Design review: a minibinder against thymidine kinase

The starting design is a 63-residue helical minibinder that rests against thymidine kinase mainly through its third helix. Plausible as they may look, the structures and binding effects described here are all computed, not measured.

Target sequence: MSKIYYIYGVMNAGKSTELLQIDHNYLSNNMQTLLLKSSVDTRDSAVEIVSRLGLRKKALQLDDNTVDGIIEHIKQNNYACILIDESQFLSSNTIWKLSDVCDEYGVPMMFFGLKTDYMGHLFEGSKTLLEIADNYRELKTVCWCGKKATMILLEGENGQIVKFGNSIHLGDSEYHSVCRKHWKAGQVRPNH

Starting design: MFRLTRAQLRRGYRALARFARRQGLSPRQFRRMWRAFLREGRGSSYPEMFAWFFHEYERFAQQ

Co-folded model of the target and the binder:
């Protein structure tokens, strides 16, 4: 039976909403989940999973510093499933350690996150998940042009399109999910 | 074969039929999904059965 699931999509594809719906479905069937989030943003909401619909739920911060304590917590509890948001930011080491727990304890794990950054490259966590997950599902959304969105454009504070730099940007920059044609064109909205 | 008891399978069937209906699956689509689980989900625990259904249902909604 497949136990590691990778659910990916571009920005605004509904990843956190899907995560929280799965959590709700487990709870309504009298099973508990553990919610984890990897965050590179240290602002005060880093330990909550928040959907676009305004649903929020507490989560534990997951990173290289917390993974061992979280693993011990999993071993001491009877969670039905582990739900992980922002999985693209996880290190390969953290993902492999969680995979060992999944295999040893038989607890399913669902990792939610982006696949590629705004430059079109895999995040470290996304690469590792593509290498070892048992099952994959793409959450689909559309480009402003109506075609499938598969890539992410970064619009800086002054409206300029950024195609080089750090794969992680914090602050007021805006991400847009677009098809590859409009990614190549640097076009986040219809002309005019 | 499965780690699931007969009682767990019956309880799971009812609960997952309700889930599938909420997702818009017809009874025929759900039965196809259930049969696929019985083939693909050998050795599943009760929580693993739910993980499979929560992940795989879209595949059957498009048929």
């Amino acid at each position: 039976m497949s136990k590691i699931y990778y659910i990916y999509g571009v920005m605004n594809a509904g990843k956190s909403t899907e995560l929280l719906q799965i959590d709700h479905n487990y709870l309504s069937n009298n099973m508990q989940t553990l919610l984890l989030k990897s965050s590179v943003d240290t602002r005060d909401s880093a330990v909550e999973i928040v959907s676009r619909l305004g649903l929020r739920k507490k989560a534990l911060q997951l990173d290289d510093n917390t993974v061992d304590g979280i693993i011990e917590h999993i071993k001491q509890n009877n969670y039905a499933c582990i739900l992980i948001d922002e999985s693209q930011f996880l290190s390969s080491n953290t993902i492999w350690k969680l995979s060992d727990v999944c295999d040893e304890y038989g607890v399913p794990m669902m990792f939610f996150g982006l696949k590629t950054d705004y430059m079109g490259h895999l995040f470290e966590g996304s690469k590792t998940l593509l290498e070892i997950a048992d099952n994959y599902r793409e959450l689909k959304t559309v480009c402003w042009c109506g075609k499938k969105a598969t890539m992410i454009l970064l619009e800086g504070e002054n409206g300029q399109i950024v195609k080089f730099g750090n794969s992680i940007h914090l602050g007021d920059s805006e991400y847009h999910s677009v098809c590859r044609k409009h990614w190549k064109a640097g076009q986040v909205r219809p002309n005019h | 074969m499965f780690r699931l008891t007969r009682a767990q399978l019956r309880r799971g069937y009812r609960a997952l039929a309700r889930f599938a209906r909420r997702q818009g699956l017809s009874p025929r689509q759900f039965r196809r999904m259930w049969r696929a689980f019985l083939r693909e989900g050998r050795g599943s625990s009760y929580p693993e059965m739910f993980a499979w259904f929560f992940h795989e249902y879209e595949r059957f909604a498009q048929q």

Near the beginning of helix 3, binder Y46 and P47 lie against target M31, and P47 also meets target A80. Binder F50 covers target Y26, N29 and M31, while binder F54, one turn along, covers target I22, N25 and Y26. The backbones of binder P47 and A51 both hydrogen-bond to that same tyrosine, and binder E48 and A51 touch target P108.

Binder H55 faces the target's strands at Y5, I7, N135 and R137. Nearby, binder E56 hydrogen-bonds to N135 and binder E58 forms a salt bridge with R137. Helix 1 contributes F19, which leans on target N25. Each mutant is made from, and compared with, the working design, meaning the best one so far.

1. F54R is expected to make a much weaker binder. The phenylalanine lies across target I22, N25 and Y26, whereas the arginine mutant has no reliable placement on the target. A flexible, charged side chain is probably a poor substitute for a ring against isoleucine and tyrosine. The starting design remains the working design.

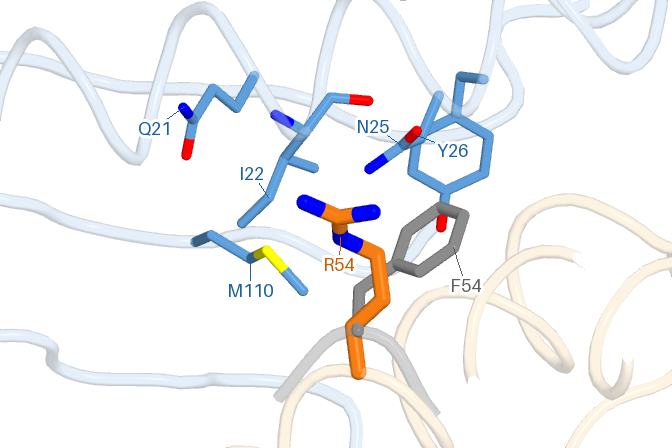
F54R overlaid on the earlier pose, with the old side chain in gray, the new one in orange and target residues, including I22, N25 and Y26, in blue. Only one of the repeated predictions is pictured each time, with dashes for its possible hydrogen bonds; some don't hold up in repeat predictions, and the text doesn't count them.

2. E56L is computed to be highly unfavorable. Leucine cannot make the glutamate's hydrogen bond to target N135, and the modelled complex becomes uncertain. The contacts do not establish that this bond is the cause, as a greasy side chain at a polar edge could be a problem in itself. E56 stays.

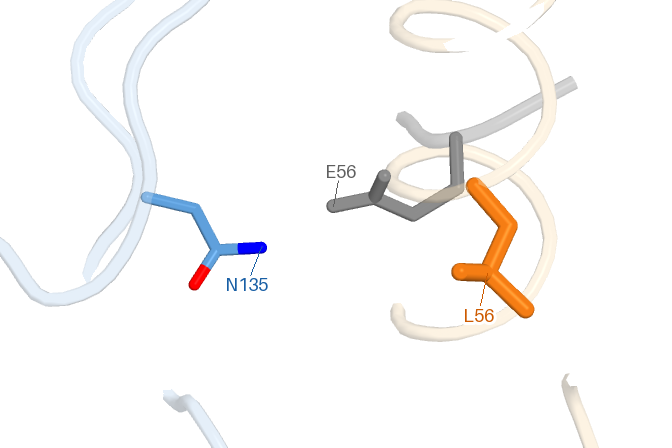
E56L overlaid on the earlier pose, next to target N135.

3. F50N is predicted to destabilize the complex severely. The original ring spans target Y26, N29 and M31, and without it no dependable binding mode emerges. Asparagine is smaller and polar, so it likely leaves the tyrosine and methionine poorly covered. The mutation is dropped.

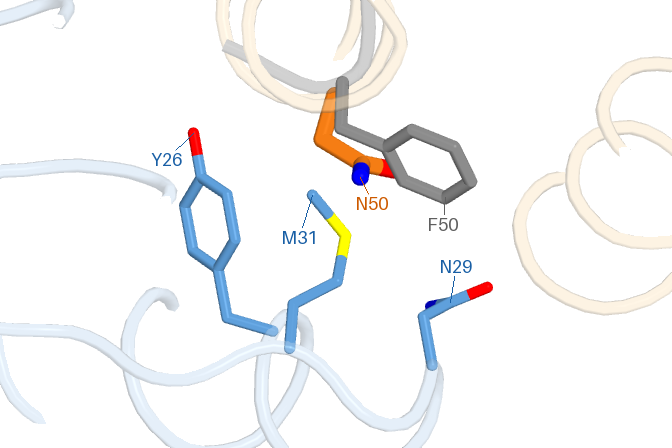
F50N beside target Y26, N29 and M31.

4. With F50L, the design is expected to be a far weaker binder. Leucine keeps the position hydrophobic, yet the mutant cannot be placed with any certainty. This suggests that the patch around target Y26 and M31 needs the reach or flat aromatic face of phenylalanine, which is retained.

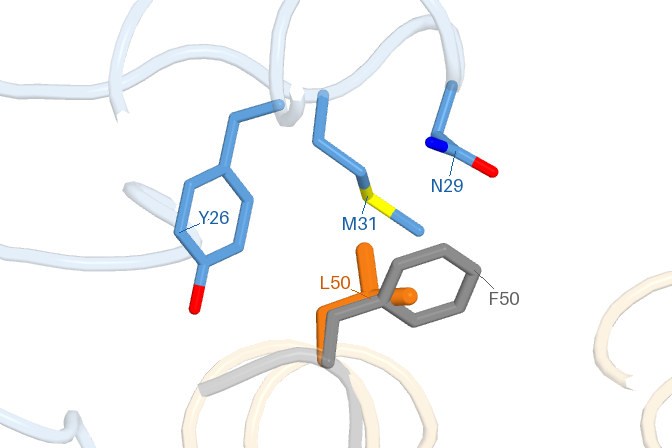
F50L with target Y26, N29 and M31.

5. F54E is computed to be strongly unfavorable. The ring that covers target I22, N25 and Y26 is gone, and the new contacts are unresolved. Burying a carboxylate there would presumably cost it its surrounding water with little in return. The working design is unchanged.

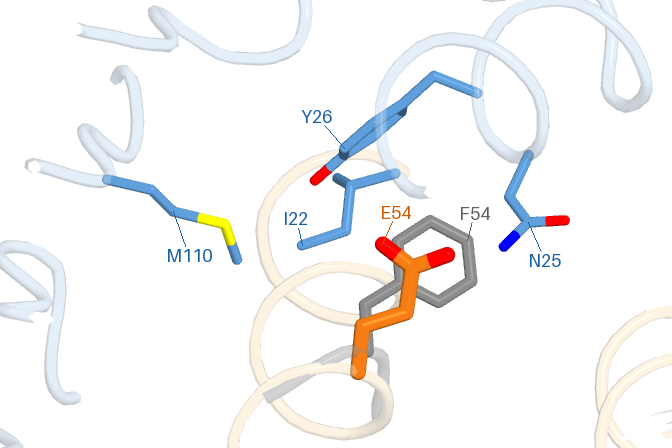
F54E superimposed on the earlier pose, among target I22, N25, Y26 and M110.

6. M1R+F50Y+F54Y is predicted to destabilize the complex greatly. Binder M1 sits in a loop with no lasting target contact, while the two phenylalanines flank target Y26. Each ring gains only a hydroxyl, but the mutant has no well-defined position on the target. One hydroxyl may lack room or a partner, although this mutant cannot separate the three effects. The set is discarded.

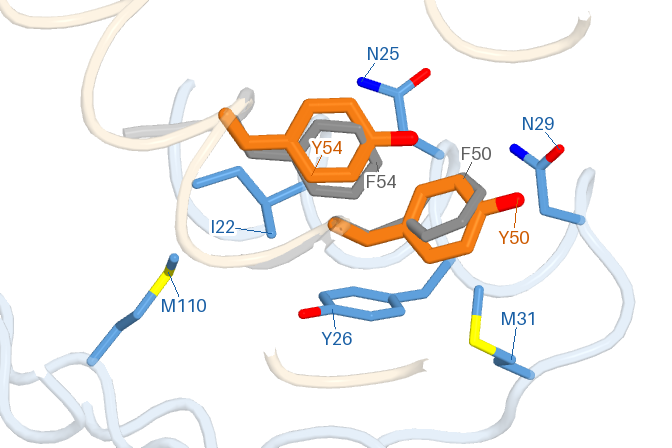
F50Y and F54Y on the earlier pose, with target I22, N25, Y26, N29 and M31.

7. E40Y+P47K+E48Q is expected to give a much weaker binder. Binder E40, in helix 2, has no regular partner on the target. Binder P47 fits against target M31 and A80 and hydrogen-bonds to Y26 through its backbone, and binder E48 touches target P108. Losing a compact proline suited to the beginning of a helix is a plausible cause, but the mutant's placement is unreliable and no mutation is isolated. None is kept.

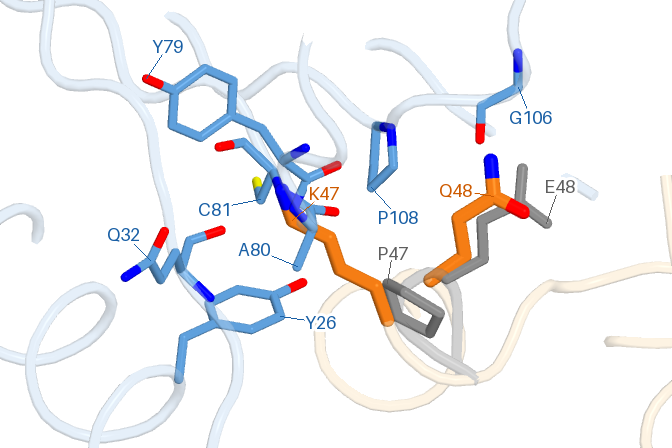
P47K and E48Q on the earlier pose, near target Y26, A80 and P108.

8. E48R is computed to be very unfavorable. The arginine keeps the contact with target P108 and also reaches target M1 and K3, which brings two positive charges close together. Elsewhere, binder H55 loses its backbone hydrogen bond to target R137. Repulsion from K3 probably outweighs the added packing, and E48 stays.

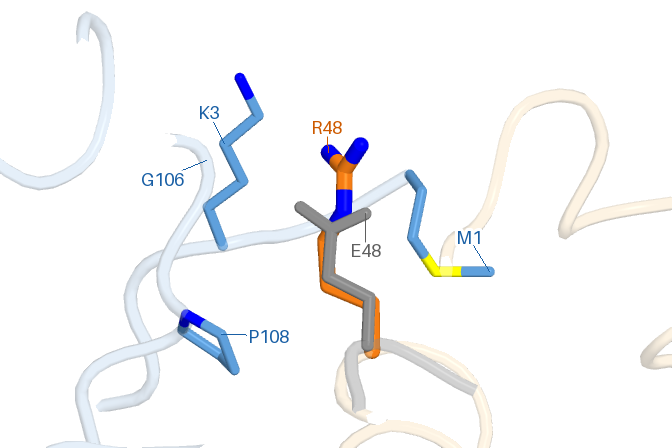
E48R with target M1, K3, G106 and P108.

9. A51P is predicted to destabilize the complex sharply. The alanine tucks against target Y5 and P108, with its backbone hydrogen-bonded to target Y26, and the proline mutant yields no trustworthy arrangement. Proline lacks the amide hydrogen needed within a helix and may distort helix 3 in the middle of its binding face. Alanine is retained.

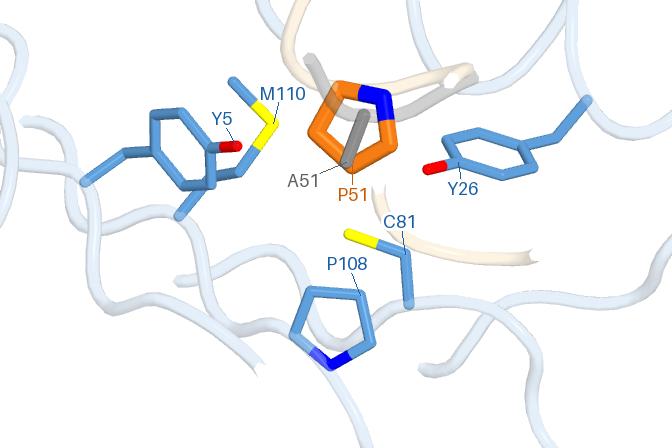
A51P among target Y5, Y26, P108 and M110.

10. The F50E mutant is expected to be a far weaker binder. It gives up the ring against target Y26, N29 and M31, and its own contacts cannot be assigned. Polar, aliphatic and acidic replacements have now all fared badly, which points to a need for both shape and hydrophobicity. F50 remains.

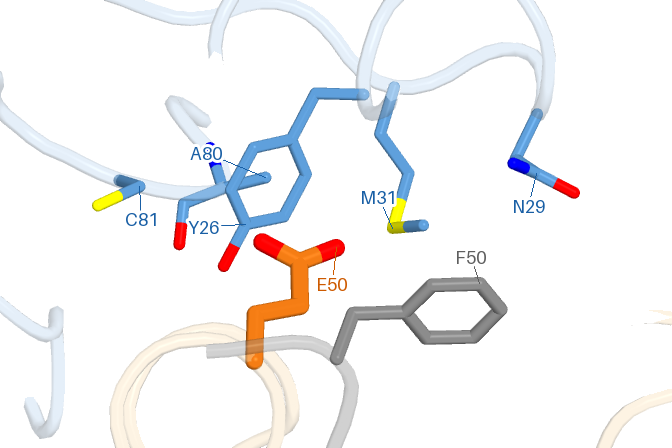
F50E overlaid on the earlier pose, facing target Y26, N29 and M31.

11. H55R is computed to be heavily unfavorable. Histidine lies against target Y5, I7, N135 and R137, while the arginine mutant settles into no clear position. A long, positive side chain may fit this partly hydrophobic site poorly and be repelled by R137. The starting design is still the working design.

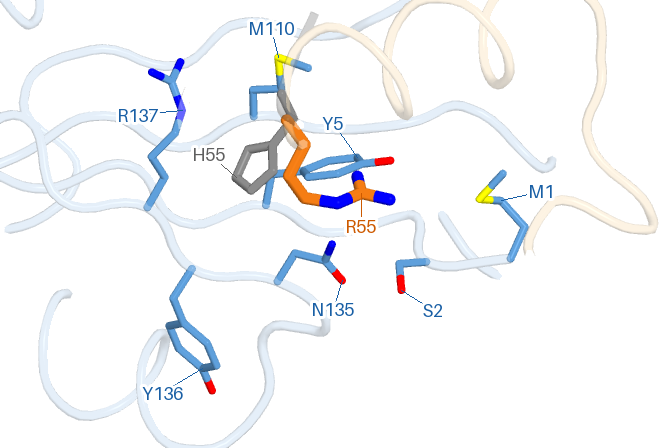
H55R on the earlier pose, beside target Y5, N135, Y136 and R137.

12. F19W is predicted to stabilize the complex. Tryptophan rests on target N25 from helix 1, as phenylalanine does. Elsewhere, binder E58 gains packing against target R137, and binder H55 loses its backbone hydrogen bond to that residue. The larger ring may cover N25 better or subtly reseat the binder, though the contacts give no clear explanation. This mutant becomes the working design.

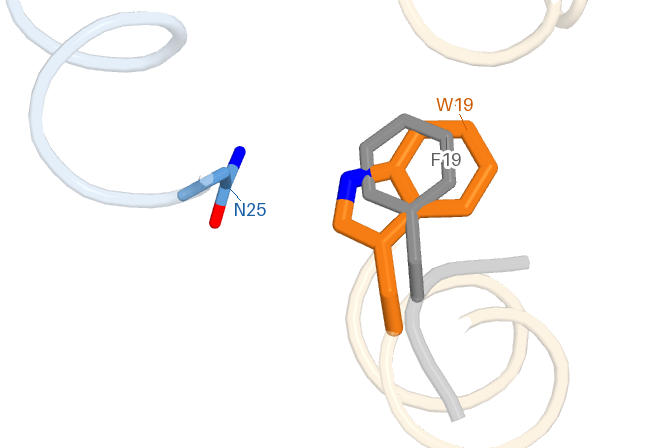
F19W next to target N25.

13. Adding H55F is expected to make a stronger binder. Phenylalanine meets the same target residues as histidine does in the working design: Y5, I7, N135, Y136 and R137. The backbone hydrogen bond to R137 returns, while the bond from binder E56 to target N135 disappears, so that bond seems dispensable here. A nonpolar ring likely suits Y5 and I7 better than the imidazole. The working design now carries F19W+H55F.

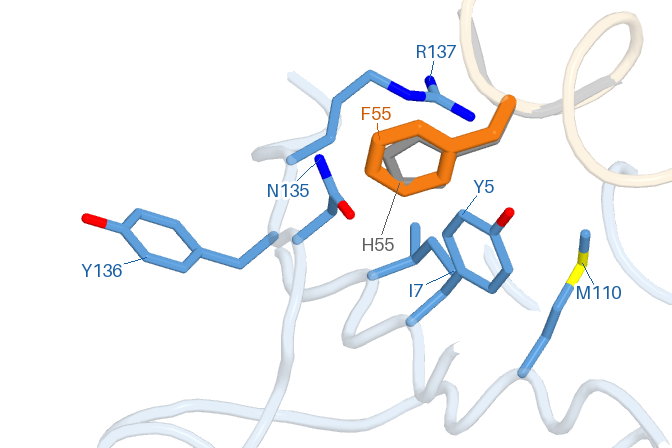
H55F against target Y5, I7, N135, Y136 and R137.

14. M1R+F54Y+E58T is computed to be favorable. Binder position 1 still makes no persistent target contact, and Y54 preserves the ring's contacts with target I22, N25 and Y26. Binder T58 rests against target R137 in place of the salt bridge. The gain cannot be assigned to any one mutation. Since mutant 6 also contains M1R and F54Y, suspicion there falls on F50Y, although the surrounding sequences differ. All three mutations are carried forward.

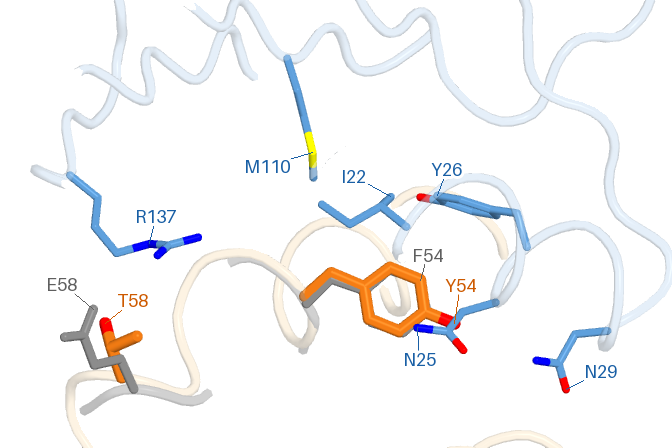
F54Y and E58T with target I22, N25, Y26 and R137.

15. W19H+W52I+Y54K is predicted to destabilize the complex by a wide margin. In the working design, binder W19 only grazes target N25 and binder W52 only brushes target Y5, whereas binder Y54 covers target I22, N25 and Y26. The mutant cannot be reliably positioned. Y54K resembles the earlier charged replacements and is a likely contributor, but removing two tryptophans could also disturb the binder's fold. The working design stands.

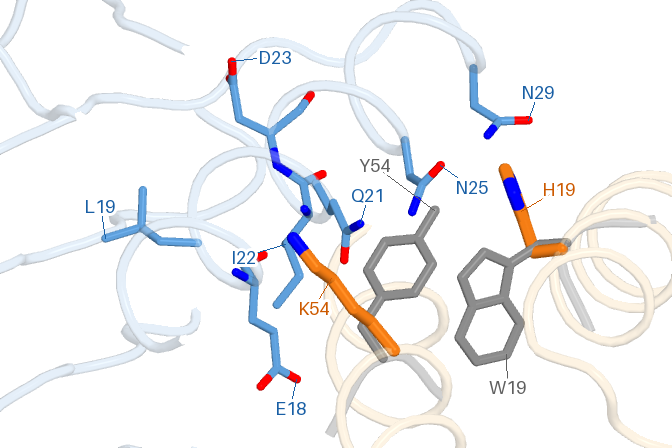
Y54K and W19H on the earlier pose, near target E18, Q21, I22 and N25.

The best design overall is mutant 14, which carries M1R+F19W+F54Y+H55F+E58T. It is expected to be a much stronger binder than the starting design, and its interface is modelled with confidence.

Final design: RFRLTRAQLRRGYRALARWARRQGLSPRQFRRMWRAFLREGRGSSYPEMFAWFYFEYTRFAQQ

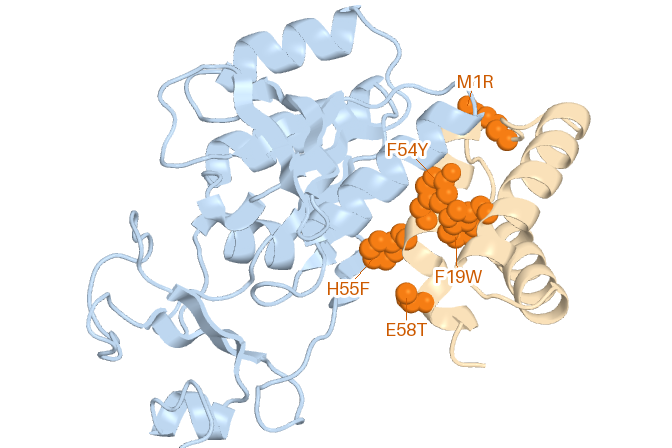
The final complex, with the target in pale blue, the binder in pale orange and the side chains that differ from the start as orange spheres.

For this target, the predictions favor a helix presenting aromatic rings at binder positions 50, 54 and 55. They prefer phenylalanine at 50 against target Y26, N29 and M31, tyrosine or phenylalanine at 54 against target I22, N25 and Y26, and phenylalanine at 55 against the strands around target Y5 and I7. Compact binder residues P47 and A51 keep the backbone within hydrogen-bonding reach of target Y26, and binder Y46 helps cover target M31.

At the edges, the predictions favor tryptophan at binder position 19 and glutamate at 48, which hydrogen-bonds to target S2 in the final complex. Position 58 can do without its salt bridge. The changes to avoid are charge at 54, non-aromatic residues and possibly tyrosine at 50, arginine at 48 or 55, proline at 51 and leucine at 56.